# A minibinder against a hydrogenase maturation protease

This site poses the problem of covering a greasy surface that has charges scattered around it. Its helices offer leucine, valine, methionine and alanine, while glutamates, arginines and a histidine lie close by, mostly in loops. A binder has to bury the nonpolar part and still give the polar groups acceptable neighbours.

The target is a hydrogenase maturation protease from Gammaproteobacteria: MAENLVIGIGDPLRGDDGVGVAVIDRLRRYPLPDVRLETHWGEGAGLMALWRGRQRVVLVDAMVSGTEPGTLRRFSPDALPSPGLFPYSTHRFGLAEALQLSAVLGELPADLLVVGIEGGCFDPGRALTPAVAEAVVTATDAILEWLSTAPRAVPRSASR

The starting binder has 64 residues: SEEEREMKASAEEDVKAVSEITGIKIEPTGFSPDPNDPNFYLFTLLPYMPDGEIKEPTLKLLKQ

Backbone model:
Amino acid sequence: MAENLVIGIGDPLRGDDGVGVAVIDRLRRYPLPDVRLETHWGEGAGLMALWRGRQRVVLVDAMVSGTEPGTLRRFSPDALPSPGLFPYSTHRFGLAEALQLSAVLGELPADLLVVGIEGGCFDPGRALTPAVAEAVVTATDAILEWLSTAPRAVPRSASR
Amino acid sequence: SEEEREMKASAEEDVKAVSEITGIKIEPTGFSPDPNDPNFYLFTLLPYMPDGEIKEPTLKLLKQ
Repeated sequence: MAENLVIGIGDPLRGDDGVGVAVIDRLRRYPLPDVRLETHWGEGAGLMALWRGRQRVVLVDAMVSGTEPGTLRRFSPDALPSPGLFPYSTHRFGLAEALQLSAVLGELPADLLVVGIEGGCFDPGRALTPAVAEAVVTATDAILEWLSTAPRAVPRSASR
Repeated sequence: SEEEREMKASAEEDVKAVSEITGIKIEPTGFSPDPNDPNFYLFTLLPYMPDGEIKEPTLKLLKQ
């Protein structure tokens, strides 16, 4: 089982909502033997099913908060995203709500990073806006750094 | 309202899915507009935690 799970969340056919998927596509360029890369459409219970039981999880999603497009925000178990920050187009029980419920249920991953990227345009069939496309590179670099500095270097068999 | 009823039904369905995934029975205990924030509903829950801890958390759900 891969030690790390990275989930890129969103719809690549809806403009900046594809940013999470774009980050995953960029991460695939790197040799990451202990990392599982996934994409997901953003429905909250399905996200929980994907991350449940995993030690180390990174979640990447477009956020809608009214700040400048391409702005990055990082969240952790100590400061989870506000409700409604990560809407998905057909359902409002999404990432933020799944994280809140998981925390209450004791189901959050022990090591969790959430990377929110402010979207600017969500029109169908559009490429990422320039600011959000630049943020893909910045977010990828931040995730690579987090994966390299997290306490995963000790194999489970070494503690026997 | 019809929107409130649809939101409540959808939220209860989502919690049922979470109960199935986790094996934790979760009872919806209330659904109402947030008196302090007109953009949200408050959804209160009673999870039957395996360790017997009693909680009644409240989720905030963005109105459509």

All structures and outcomes here come from computation, and none is measured. Each mutant is compared with the template, meaning the best design up to that point. Mutations always refer to the binder.

## Helix 1 and the adjoining strand

The mutation p.Thr22Asp is predicted to be harmful. In helix 1, the binder's Thr22 rests against target Glu107 and makes a backbone hydrogen bond with target Arg52. Aspartate forms a salt bridge with that arginine but also brings a negative charge close to Glu107, and the repulsion may outweigh the gain.

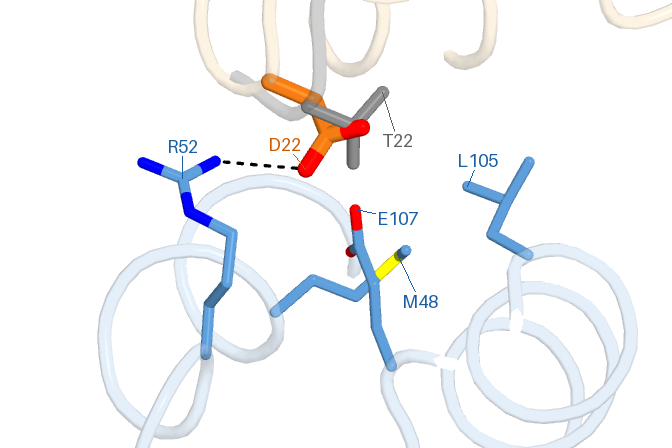
The p.Thr22Asp site with target Met48, Arg52, Leu105 and Glu107, showing the old side chain in gray, the new one in orange and target residues in blue. These views use one predicted model apiece and draw its polar contacts as dashes; a bond that most other predictions lack is treated as absent in the text.

With p.Ile26Thr, computed binding goes down. Isoleucine in strand 1 packs against target Leu105, whereas the smaller, more polar threonine hardly reaches it. The likely cost is poorer burial of the leucine.

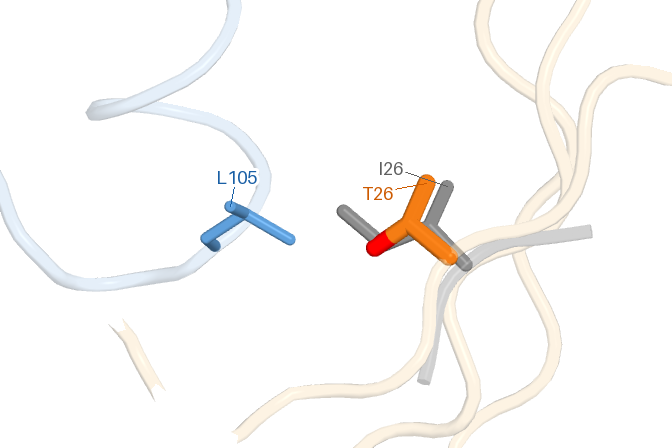
The p.Ile26Thr site beside target Leu105.

Predicted binding is improved by p.Asp14Gln. The original aspartate in helix 1 hydrogen-bonds to target His91 but sits near the like charge of target Glu43. Glutamine hydrogen-bonds to Glu43 and to the target backbone at Gly44 and Ala45, while keeping contact with target Phe93. A neutral amide that can donate hydrogen bonds appears to turn a repulsion into an attraction. This mutant becomes the template.

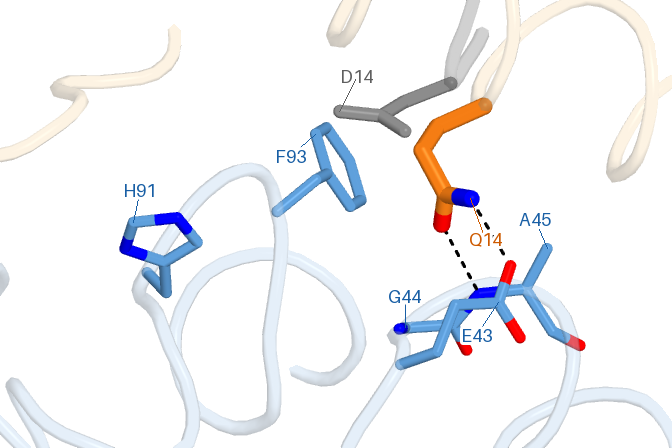
The p.Asp14Gln site among target Glu43, Gly44, Ala45, His91 and Phe93.

## The strands and the flanking helix contacts

Together, p.Pro47Ile, p.Pro57Leu and p.Lys60Pro are favored by the calculation. In strand 2, Ile47 keeps the proline's contact with target Leu105 and adds Val104. In strand 3, Leu57 keeps target Val104 and adds Leu101, while Pro60 lies against target Pro83 as the lysine did. The binder's Ser10 also gains a hydrogen bond to target His91, though a few peripheral contacts disappear. Fuller coverage of the nonpolar helix face is a plausible explanation, but no single mutation can take the credit. All three enter the template.

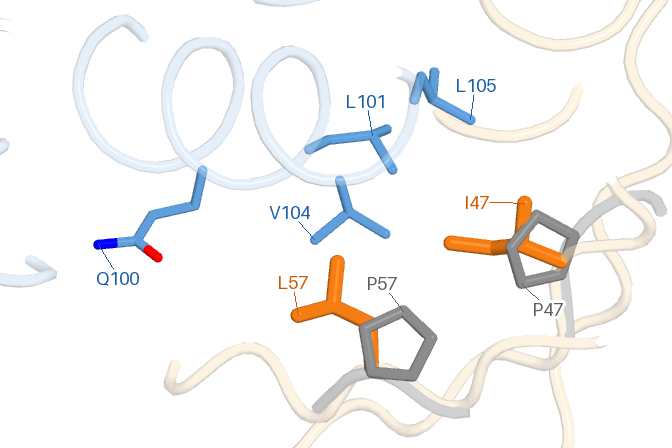
The p.Pro47Ile and p.Pro57Leu sites with target Gln100, Leu101, Val104 and Leu105.

The mutant carrying p.Ile21Val, p.Leu59Met and p.Leu62Val is expected to be a weaker binder. Val21 in helix 1 retains target Ala49 but loses Ala45. In strand 3, Met59 adds target Glu97 to the leucine's contacts with Phe93 and Gln100, and Val62 still meets target Gly84. These modest shifts do not identify a cause.

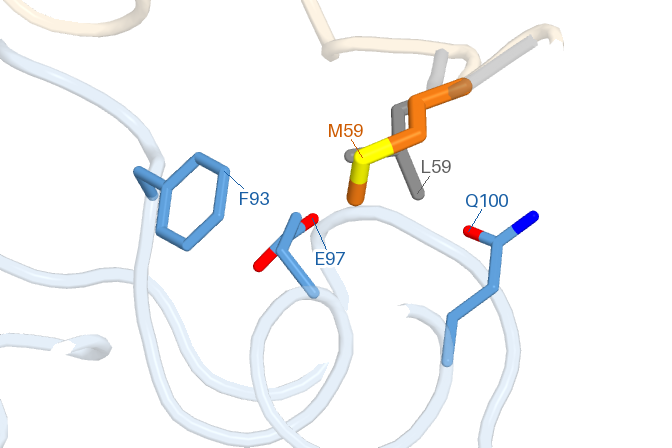
The p.Leu59Met site with target Phe93, Glu97 and Gln100.

Predicted binding is essentially unchanged by p.Pro60Leu. Either side chain packs on target Pro83, so the proline ring seems dispensable here. The template keeps Pro60.

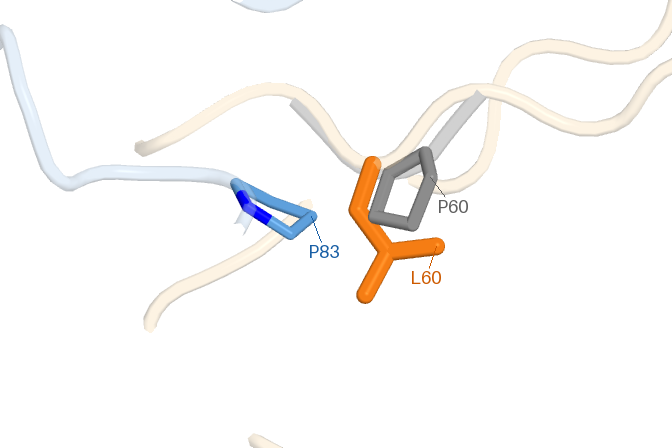
The p.Pro60Leu site beside target Pro83.

## The nonpolar patch and its borders

Combining p.Ser10Thr, p.Val18Glu and p.Leu45Tyr is predicted to be very harmful. In the template, Ser10 hydrogen-bonds to target His91, Val18 in helix 1 nestles among target Ala45, Met48 and Leu101, and Leu45 in strand 2 grazes target Leu101. The mutant cannot be placed reliably on the target, so its contacts are unknown. Burying a carboxylate in the valine's nonpolar surroundings is a likely problem, although the other mutations may contribute.

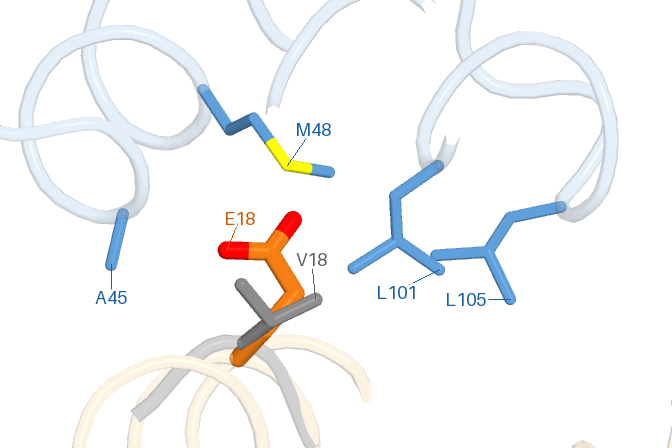
The p.Val18Glu site, overlaid on the template's pose, with target Ala45, Met48, Leu101 and Leu105.

Computed binding drops sharply with p.Val18Glu, p.Lys55Ile and p.Leu61Lys, and again no dependable binding pose emerges. Besides Val18, this mutant replaces two strand 3 residues: Lys55, which hydrogen-bonds to the backbone of target Val104, and Leu61, which packs on target Glu97. Glu18 is common to this mutant and the previous one, which strengthens the case against it without isolating it.

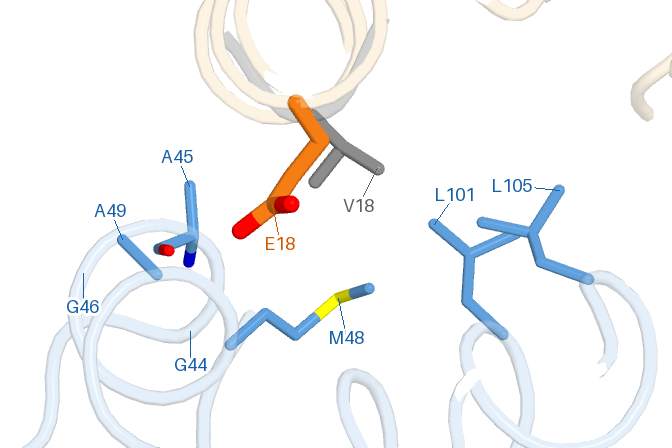
The p.Val18Glu site, overlaid on the template's pose, with target Gly44, Ala45, Met48, Ala49, Leu101 and Leu105.

The set p.Ile21Phe, p.Ile24Met and p.Leu59Ile is predicted to be harmless, but is not adopted. Phe21 extends beyond target Ala45 and Ala49 to Met48 and Arg52. Met24, in a binder loop, stays on target Leu105, and Ile59 keeps target Phe93 while trading Gln100 for Glu97. The hydrogen bonds from the binder's Ser10 and Lys55 are lost, so gains and losses may cancel.

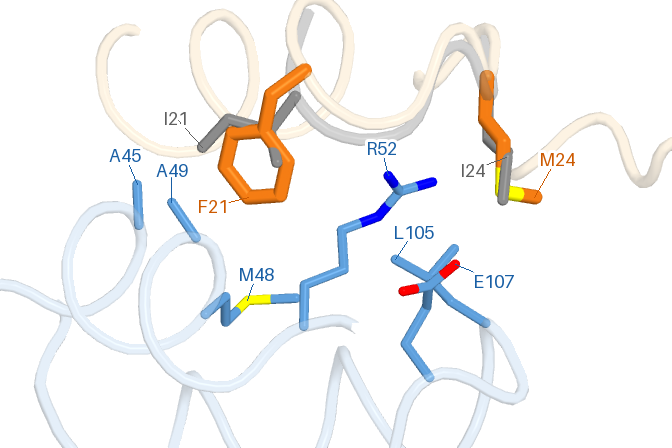
The p.Ile21Phe and p.Ile24Met sites with target Ala45, Met48, Ala49, Arg52, Leu105 and Glu107.

A mutant with p.Val18Leu, p.Lys55Tyr and p.Lys63Gln is strongly disfavored by the calculation. Leu18 keeps the valine's partners and adds target Phe93. Tyr55 still packs on target Val104 but lacks the backbone hydrogen bond, and Gln63, in the binder's tail, gives up a faint contact with target Arg92. The binder's Ile47 also loses target Leu105, and Ser10 loses its hydrogen bond. The larger leucine may shift the fit, or the lysines may matter, but these effects cannot be separated.

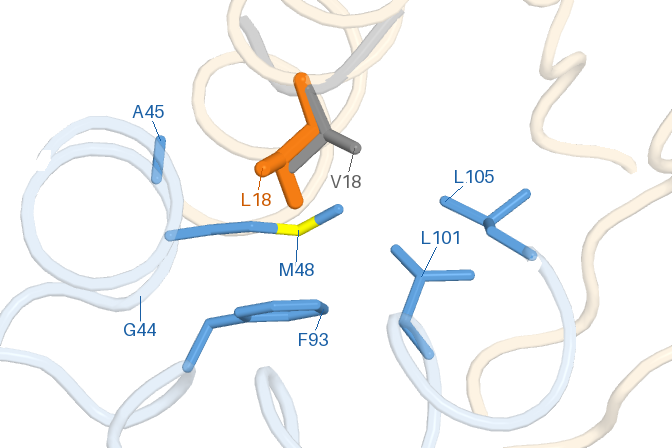
The p.Val18Leu site with target Gly44, Ala45, Met48, Phe93, Leu101 and Leu105.

The mutation p.Ile21Ala leaves predicted binding about the same. Alanine gives up the packing on target Ala45 and Ala49 and only brushes target Arg52. Position 21 therefore seems to contribute little, which makes Val21 a less likely cause of the earlier decline. The template retains isoleucine.

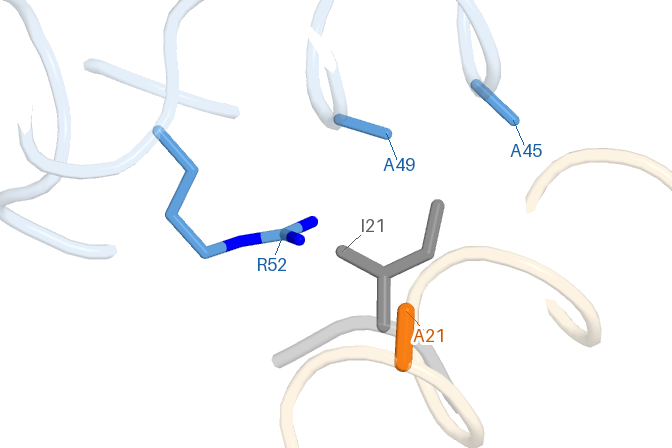
The p.Ile21Ala site with target Ala45, Ala49 and Arg52.

The calculation neither favors nor disfavors p.Leu57Phe. The ring covers target Leu101 and Val104, as leucine does, and also reaches Gln100, while the binder's Lys55 and Leu61 lose packing contacts. Leucine appears large enough already, and it stays.

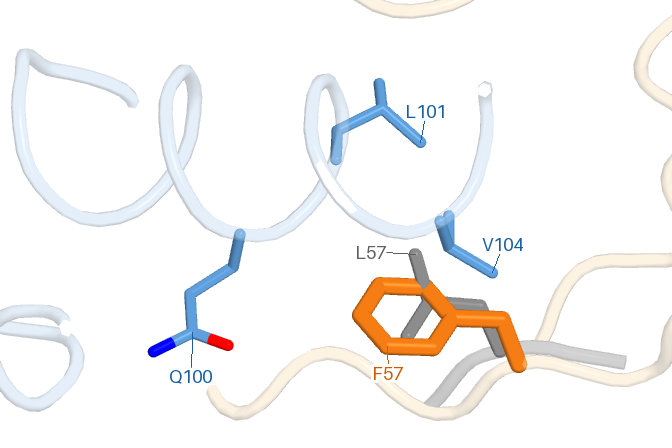
The p.Leu57Phe site with target Gln100, Leu101 and Val104.

## Around the target's loops

With p.Ser10Val, computed binding holds steady. Serine's hydrogen bond and packing with target His91 give way to a glancing contact with target Arg92, suggesting that the bond is worth little. The template is unchanged.

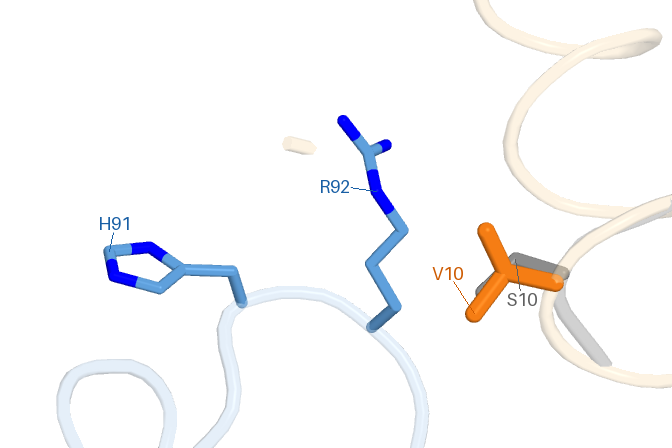
The p.Ser10Val site near target His91 and Arg92.

Likewise, p.Phe40Trp is predicted to be harmless and is not carried forward. In strand 2, tryptophan keeps the phenylalanine's contact with target Pro83 and adds Gly84, but the binder's Leu62 loses Gly84. The larger ring may simply take over a neighbour's job.

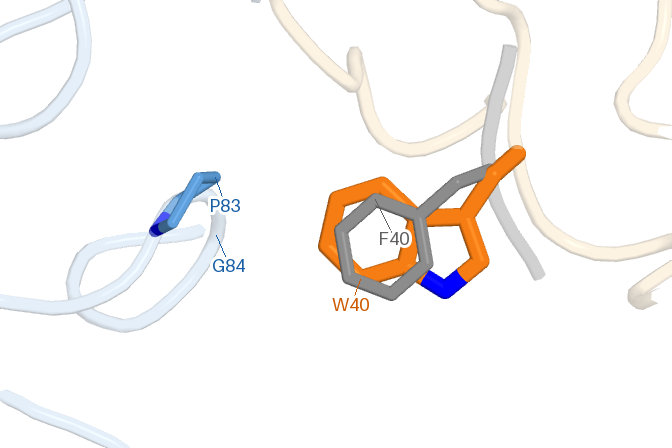
The p.Phe40Trp site with target Pro83 and Gly84.

Predicted binding is greatly reduced by p.Met7Phe, p.Leu59Arg and p.Leu62Phe together. Phe7 in helix 1 packs on target Arg92 as methionine does, and Phe62 adds target Pro87 to Gly84. Arg59 keeps target Gln100 but loses Phe93, and forms no salt bridge with nearby target Glu97. The binder's Ile26 also loses target Leu105. Replacing nonpolar packing at position 59 with a charge is a reasonable suspect, though it is not tested alone.

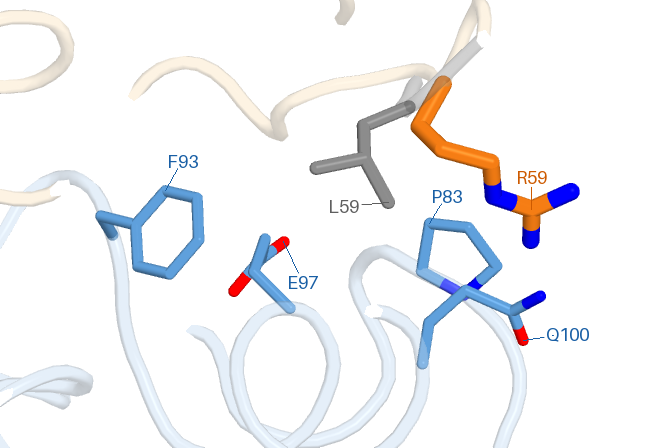
The p.Leu59Arg site with target Pro83, Phe93, Glu97 and Gln100.

## Across the strands and helix 1

The mutation p.Leu45Ile makes little difference to computed binding and is not kept. Both isomers only skim target Leu101. The binder's Ile26 and Ile47 lose contact with target Leu105 without an evident penalty, so a missing contact does not always explain an outcome.

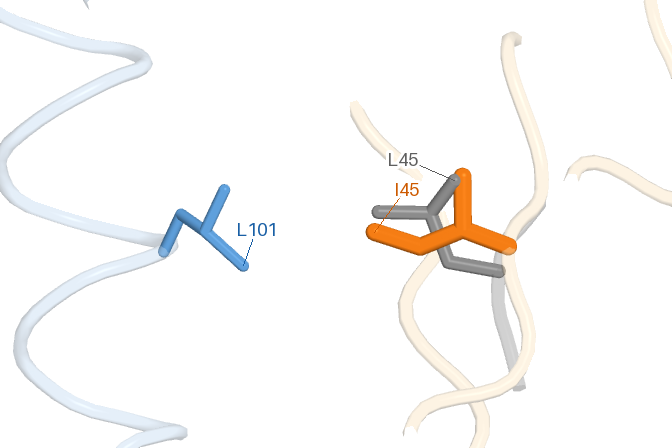
The p.Leu45Ile site near target Leu101.

The mutant with p.Ser10Gly, p.Thr22Val and p.Lys63Arg is expected to bind about as well as the template, which stays in place. Gly10 loses target His91, and Arg63 loses the lysine's faint contact with target Arg92. Val22 packs on target Arg52 and Glu107 just as threonine does, suggesting that a small uncharged residue suffices, with or without a hydroxyl.

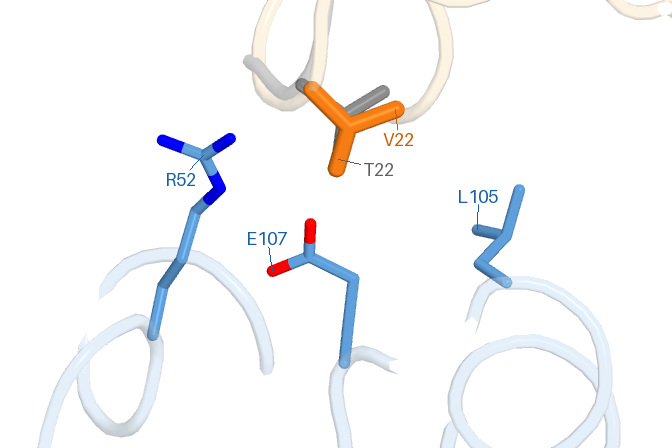
The p.Thr22Val site with target Arg52, Leu105 and Glu107.

The combination p.Gln14Tyr, p.Thr22Gln and p.Leu62Tyr is expected to give a much weaker binder. Tyr14 packs on target Gly44, Ala45, Phe93 and Leu101 but makes none of the glutamine's hydrogen bonds. Gln22 hydrogen-bonds to target Arg52 and leaves Glu107, while Tyr62 stays on target Gly84. The binder's Ile26 and Ile47 also lose target Leu105. Losing the Gln14 network is a likely contributor, given its predicted benefit as a single mutation, but the other changes may share the blame.

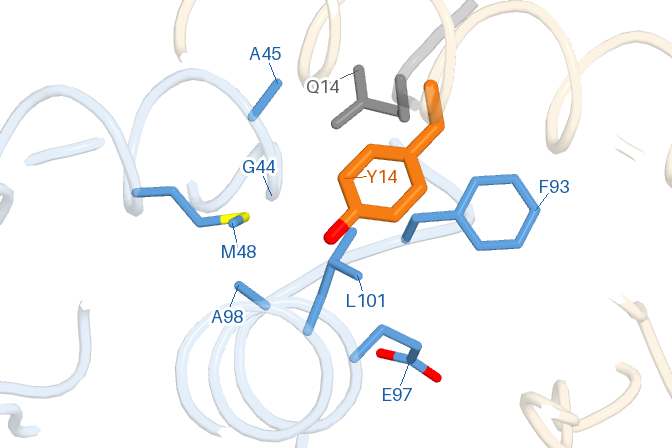
The p.Gln14Tyr site with target Gly44, Ala45, Met48, Phe93, Glu97 and Leu101.

For p.Ser10Leu, predicted binding is effectively unchanged. Like valine, leucine abandons target His91 and makes only slight contact with target Arg92, further evidence that position 10 is permissive. Serine remains.

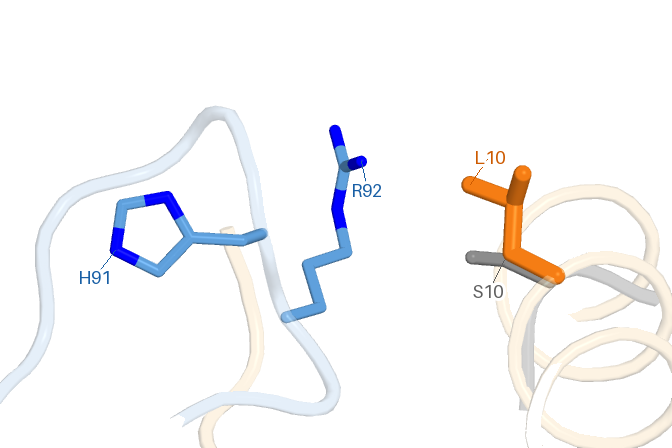
The p.Ser10Leu site near target His91 and Arg92.

## What the target wants

The best design carries p.Asp14Gln, p.Pro47Ile, p.Pro57Leu and p.Lys60Pro. It has a confidently modelled interface and is predicted to bind far better than the starting design.

Its sequence is: SEEEREMKASAEEQVKAVSEITGIKIEPTGFSPDPNDPNFYLFTLLIYMPDGEIKELTLPLLKQ

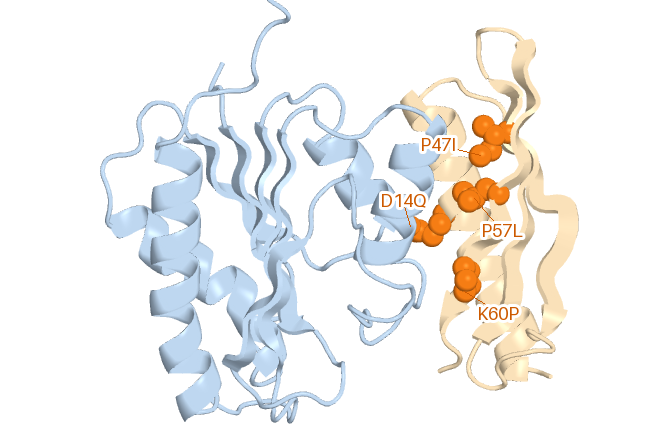
The whole final complex, with the target in pale blue, the binder in pale orange and side chains that differ from the start as orange spheres.

The predictions favor a polar anchor beside a broad nonpolar patch. The anchor is the binder's Gln14, whose neutral amide pairs with target Glu43 and the backbone of Gly44 and Ala45. The patch includes the binder's Val18 against target Ala45, Met48 and Leu101, and its Ile24, Ile26, Ile47, Met49 and Leu57 over target Leu101, Val104 and Leu105. Position 57 accepts leucine or phenylalanine. With less certainty, since the evidence comes from combined mutations, the predictions favor keeping valine at 18, a nonpolar residue at 59 against target Phe93, and Lys55 at the backbone of target Val104.

The calculation disfavors aspartate at binder positions 14 and 22, both near target glutamates, and a small polar residue at 26. Glutamate at 18, arginine at 59 and tyrosine at 14 appear only in strongly disfavored combinations and are best avoided. Binder positions 10, 21, 40, 45 and 60 tolerate the single mutations tried, but none of these improves predicted binding.